The target was a bacterial DUF721 domain-containing protein: MIRANQVMPAVVAEVVRKAPLTPEKVAFAWRLAVGPAIDKATTVRLADNGILYVRAESPAWLAAVRKSTSLIHIRMTDLLGEDTVKKVEFS

The starting design was a 77-residue minibinder: SEEEEEEEELLQKMKKALILLAENGPPKDAEKLLKLFKKLEEKLGKKFPDHKDLIKSLFKFLVAIVKHKAEEAKEEQ

The site was a mostly helical stretch of the target, with hydrophobic Met8, Val11, Val12, Val15, Val16 and Phe28 alongside charged Glu14, Lys18 and Glu24. The binder met it with helix 1, helix 3 and the loop preceding helix 3. All structures and effects on binding came from a computer model, and none was measured. Each variant was compared with its parent, the best design up to that point.

## Variant 1

After I19A/E23K/S57G, the binder was predicted to bind about as before, so the parent was kept. In helix 1, Ile19 had rested against target Glu14, Val15 and Lys18, and Glu23 against target Lys18; neither replacement held a steady contact. In helix 3, Gly57 only grazed target Phe28 and Arg31, where serine had packed against Phe28. The lost contacts apparently contributed little.

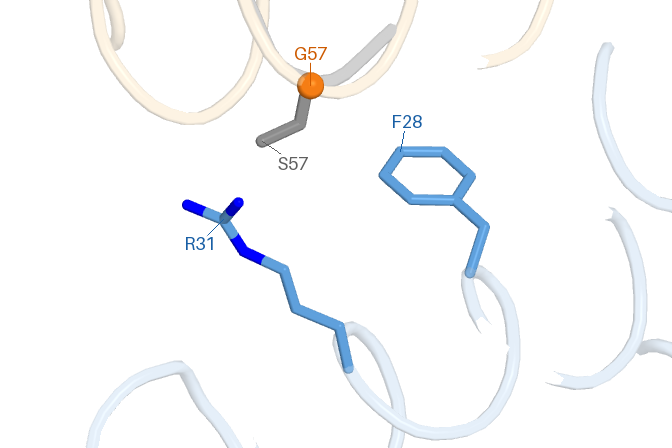
S57G beside target Phe28 and Arg31, with the old side chain in gray, the new in orange and target residues in blue. Here and below, any dashes link polar atoms that lie close in one sampled model; the description keeps to bonds found in a majority of the models.

## Variant 2

The model suggested that H51W/S57G/A64G left affinity far lower, with no reliable bound arrangement. The binder's loop residue His51 had hydrogen-bonded to the backbone of target Asn5 and touched Met8 and Pro9. Tryptophan may have been too bulky there, while two glycines may have loosened helix 3 and weakened its contacts with target Phe28 and Glu24.

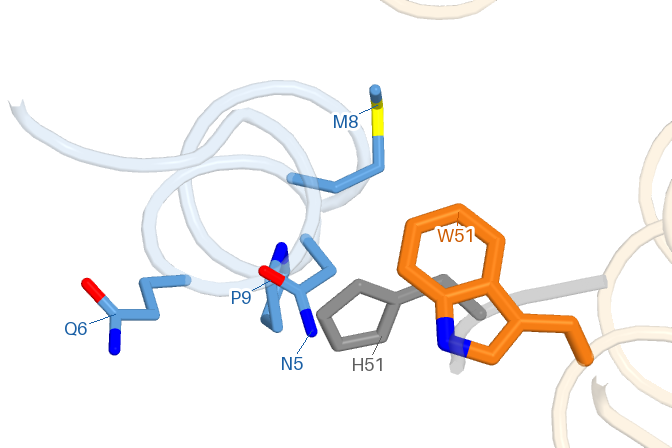
H51W with target Asn5, Gln6, Met8 and Pro9.

## Variant 3

With E8K, predicted affinity was roughly level with the parent's. Glu8, in helix 1, had no lasting contact, whereas lysine hydrogen-bonded to the backbone of target Ile2 and lay against Arg3 and Ala4. New contacts at the edge of a site need not add much, and this substitution was not kept.

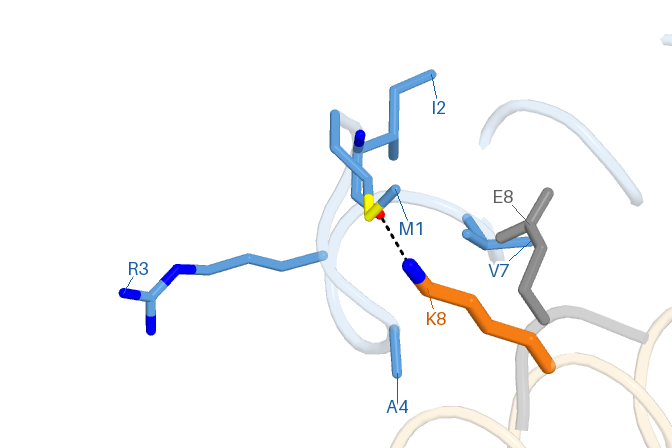
E8K with target Met1, Ile2, Arg3, Ala4 and Val7.

## Variant 4

In terms of predicted binding, L11I/H51Q/S57E was an improvement and became the parent. Binder Glu57 stayed against target Phe28 and added a salt bridge to Arg31, a charge pairing serine could not offer. Binder Ile11 kept target Val7 but exchanged Met8 for Val11. Binder Gln51 retained only target Met8, giving up the histidine's backbone hydrogen bond. The salt bridge was a plausible source of the gain, but no substitution was tested alone.

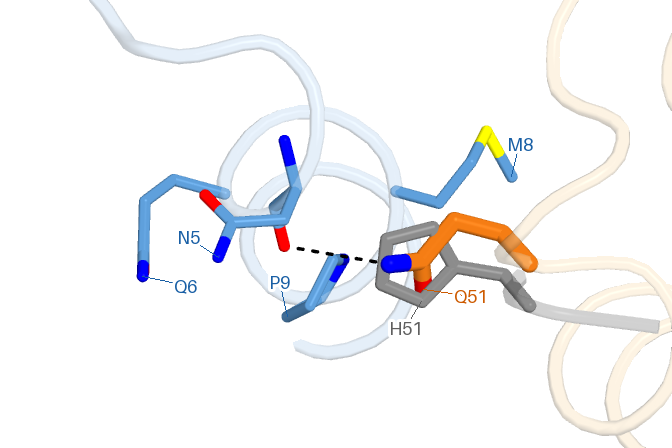
H51Q with target Asn5, Gln6, Met8 and Pro9.

## Variant 5

F48H/I65V/H68R gave a predicted gain in affinity, and all three were carried forward. In helix 3, His68 had touched only target Thr22. The longer, positively charged arginine also reached Pro23 and Glu24, forming a salt bridge with the latter. Binder Val65 kept the contact with target Pro20, and His48, in the loop, kept target Met8 but lost Val7. The new charge pair may have helped, though its share could not be separated.

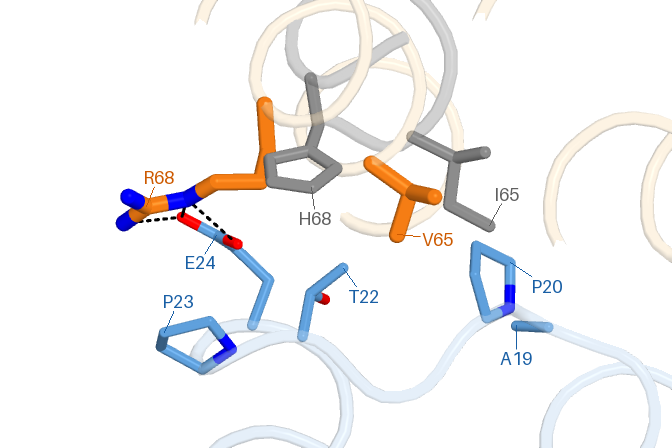
H68R and I65V with target Ala19, Pro20, Thr22, Pro23 and Glu24.

## Variant 6

After A22V/Q51I/V65A, the binder was expected to bind far more loosely, and its pose shifted. Binder Ala22 and Val65 had both rested on target Pro20. The larger Val22 met target Lys18 and Ala19 instead, while the smaller Ala65 made no steady contact. Binder Ile51 added target Asn5 to its contact with Met8. Losing the hold on Pro20 from both helices may have unseated the binder.

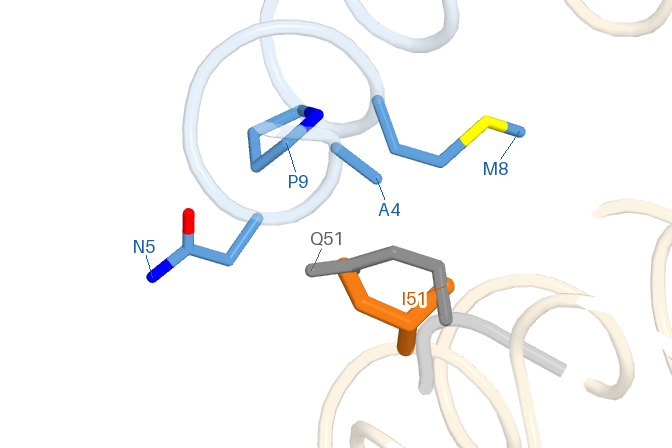
Q51I with target Ala4, Asn5, Met8 and Pro9.

## Variant 7

The model put affinity far lower with K15R/L54H/A64Y and could not place the binder with confidence. In helix 3, Leu54 had covered target Pro9 and Val12, a nonpolar patch that probably suited histidine poorly. Tyrosine brought a large ring where binder Ala64 had sat against target Glu24. Arginine preserved the charge of binder Lys15, which had paired with target Glu14, but changed its shape.

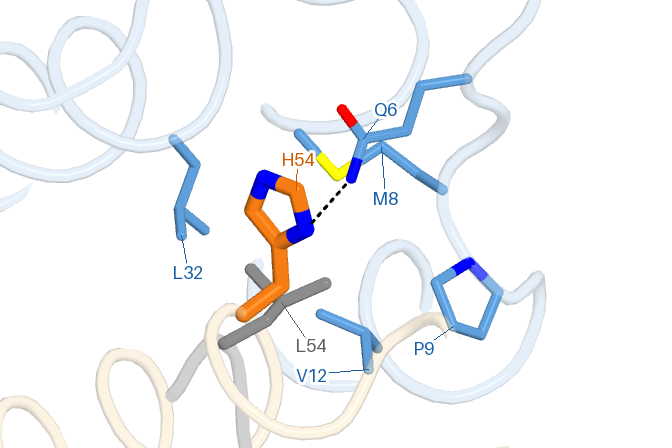
L54H with target Gln6, Met8, Pro9, Val12 and Leu32.

## Variant 8

L18R/L54M/R68Q showed a large predicted loss relative to the parent, again without a dependable pose. Leu18, in helix 1, had packed against target Val15, Lys18 and Ala19, so arginine would have put a positive charge beside nonpolar residues and a lysine. Binder Gln68 lacked the charge to pair with target Glu24. Binder Met54 was chemically the mildest change, but its own effect remained unknown.

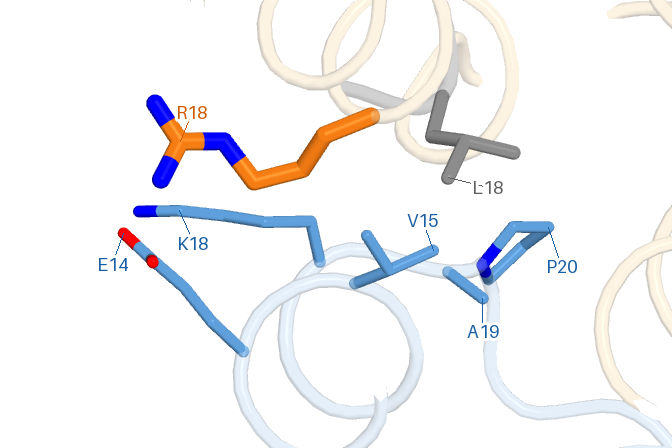
L18R, laid onto the parent's pose, with target Glu14, Val15, Lys18, Ala19 and Pro20.

## Variant 9

For modelled binding, E57H/F61Y/L62F was a long step backward. All three substitutions lay in helix 3. His57 still touched target Phe28 and Arg31 but lost the salt bridge. Phe61 had nestled among target Val16, Ala19, Glu24, Lys25 and Phe28, and tyrosine lost the first two, both nonpolar. Phe62 met target Val15 as leucine had, while binder Lys15 came away from the target. Poorer packing and lost charge pairing could both have contributed.

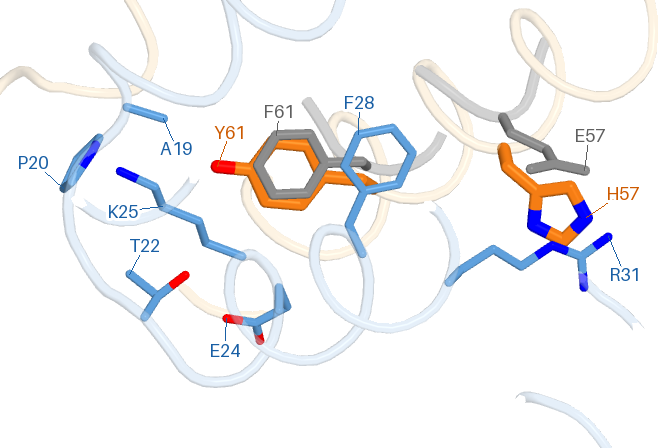
F61Y and E57H with target Ala19, Pro20, Thr22, Glu24, Lys25, Phe28 and Arg31.

## Variant 10

V65L brought a predicted loss of affinity. Leucine still touched target Pro20, but binder Leu21 lost that residue, binder Phe61 lost target Val16, and binder Lys15 lost target Val15. Since isoleucine and valine had both been accommodated at position 65, shape probably mattered: leucine branches farther from the backbone and may have nudged the surfaces apart.

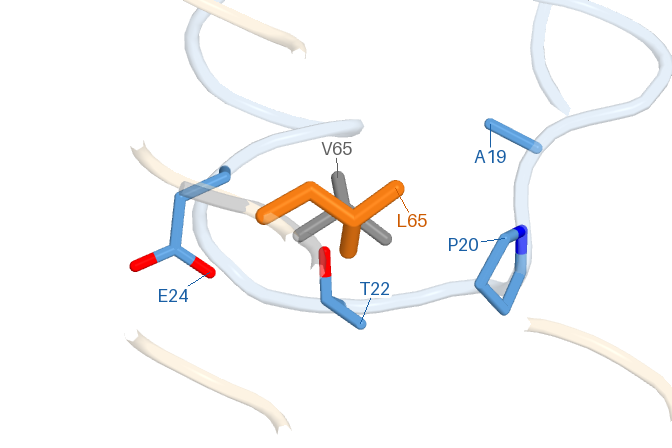
V65L with target Ala19, Pro20, Thr22 and Glu24.

## Variant 11

After D50R/I55L/L58Q, the binder was predicted to bind much more weakly, and no convincing complex emerged. In helix 3, Leu58 had lain against target Val12, Val15 and Phe28, where glutamine's amide would have found few hydrogen-bond partners. That seemed the likeliest cause, although I55L also reshaped a contact with target Met8. The binder's loop residue Asp50 had made no regular contact.

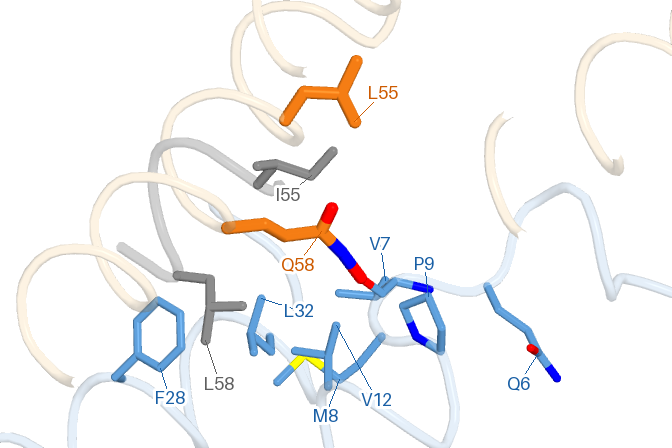
L58Q and I55L with target Gln6, Val7, Met8, Pro9, Val12, Phe28 and Leu32.

## Variant 12

The model indicated that L18E/I19Q/Q51V left affinity well below the parent's, with no trustworthy pose. Binder Ile19 had touched target Lys18, and binder Gln51 target Met8. Glutamate at binder position 18 might have paired with target Lys18, but would also have faced Val15 and Ala19. Both charges had now appeared there in much poorer variants, suggesting, without isolating, a need for a nonpolar side chain.

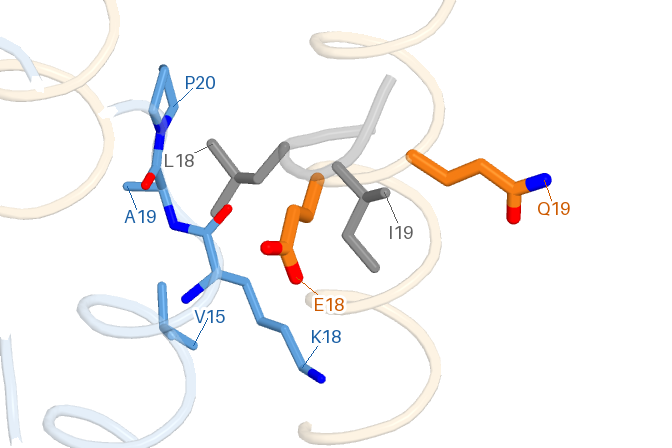
L18E and I19Q, laid onto the parent's pose, with target Val15, Lys18, Ala19 and Pro20.

## Variant 13

With K15H/E57F/F61I, expected affinity fell far short of the parent's, and the binder's placement was uncertain. The substitutions removed the charges that binder Lys15 and Glu57 had offered to target Glu14 and Arg31. Binder Ile61, though hydrophobic, also lacked the broad ring that had spanned the space from target Val16 to Phe28. Any of these changes could have been costly.

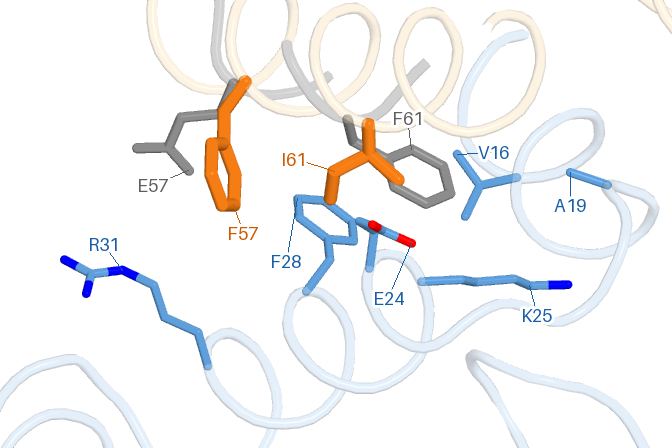
F61I and E57F with target Val16, Ala19, Glu24, Lys25, Phe28 and Arg31.

## Variant 14

In predicted binding, L18V was a step forward and became the parent. Valine touched the same target residues as leucine: Val15, Lys18 and Ala19. Binder Leu54 gained target Met8, while binder Lys15 and Leu21 gave up some packing. The contacts did not clearly explain the gain, though a smaller side chain that remained nonpolar may have let the helices settle better.

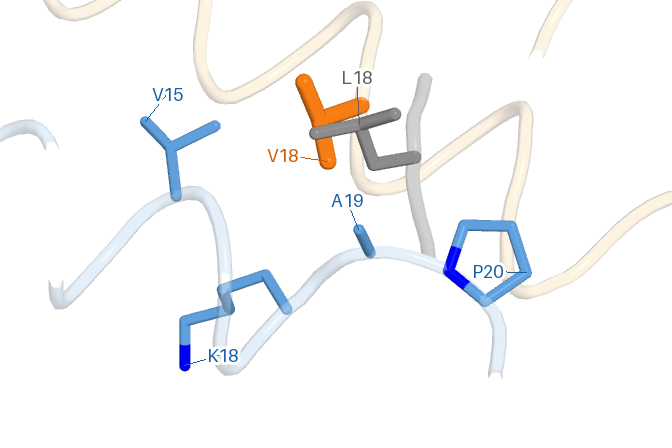
L18V with target Val15, Lys18, Ala19 and Pro20.

## Variant 15

F61Y alone produced a large predicted loss of affinity. Tyrosine kept target Ala19, Glu24, Lys25 and Phe28 but, as in variant 9, lost Val16. Binder Leu58 also lost target Val15, and binder Ile19 lost target Lys18, while binder Gln51 gained a hydrogen bond to the backbone of target Asn5. The only chemical addition was a hydroxyl, so the pocket probably lacked room or a polar partner for it.

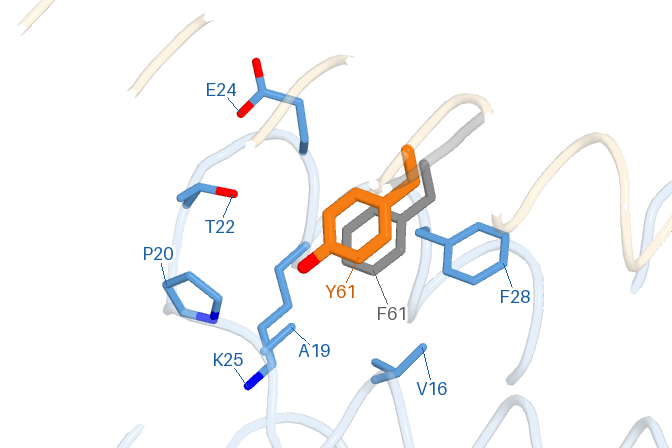
F61Y with target Val16, Ala19, Pro20, Thr22, Glu24, Lys25 and Phe28.

## Variant 16

After L21Y, the binder was expected to hold the target far less tightly. Leu21, in helix 1, had only brushed target Pro20. Tyrosine made no steady contact, and binder Val18 lost target Val15. So small a change in contacts hardly accounted for the drop; the ring may have disturbed the binder's own packing.

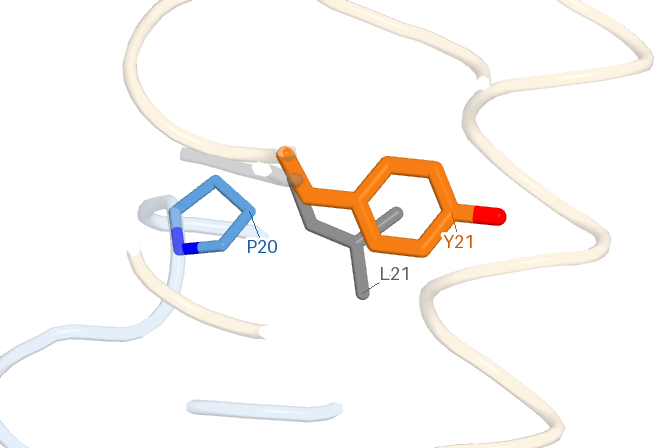
L21Y with target Pro20.

## What the predictions favored

The best design was variant 14, carrying L11I/L18V/F48H/H51Q/S57E/I65V/H68R. It had a confidently modelled interface and was predicted to bind far better than the starting design.

Its sequence was: SEEEEEEEELIQKMKKAVILLAENGPPKDAEKLLKLFKKLEEKLGKKHPDQKDLIKELFKFLVAVVKRKAEEAKEEQ

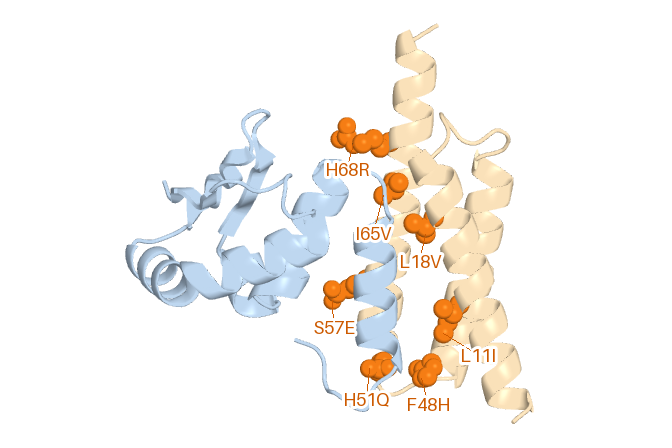
The final complex, with the target in pale blue, the binder in pale orange and side chains that differ from the start as orange spheres.

The predictions favored a closely fitted hydrophobic center. Binder Phe61 sat between target Val16 and Phe28, and Leu54, Ile55, Leu58 and Leu62 covered target Met8, Pro9, Val12 and Val15. Compact nonpolar residues suited the neighborhood of target Ala19 and Pro20, where valine beat leucine at both binder positions 18 and 65.

Around that center, the favored design matched charges, pairing binder Lys15 with target Glu14, Glu57 with target Arg31, and Arg68 with target Glu24. It also kept polar His48 and Gln51 in the loop beside target Met8. These preferences were less certain, because those positions changed only in combination with others.

The clearest things to avoid were tyrosine at binder position 61 or 21 and leucine at 65. Combined substitutions also argued against charge at 18, polar residues at 54 or 58, and bulky or hydrophobic replacements at 51.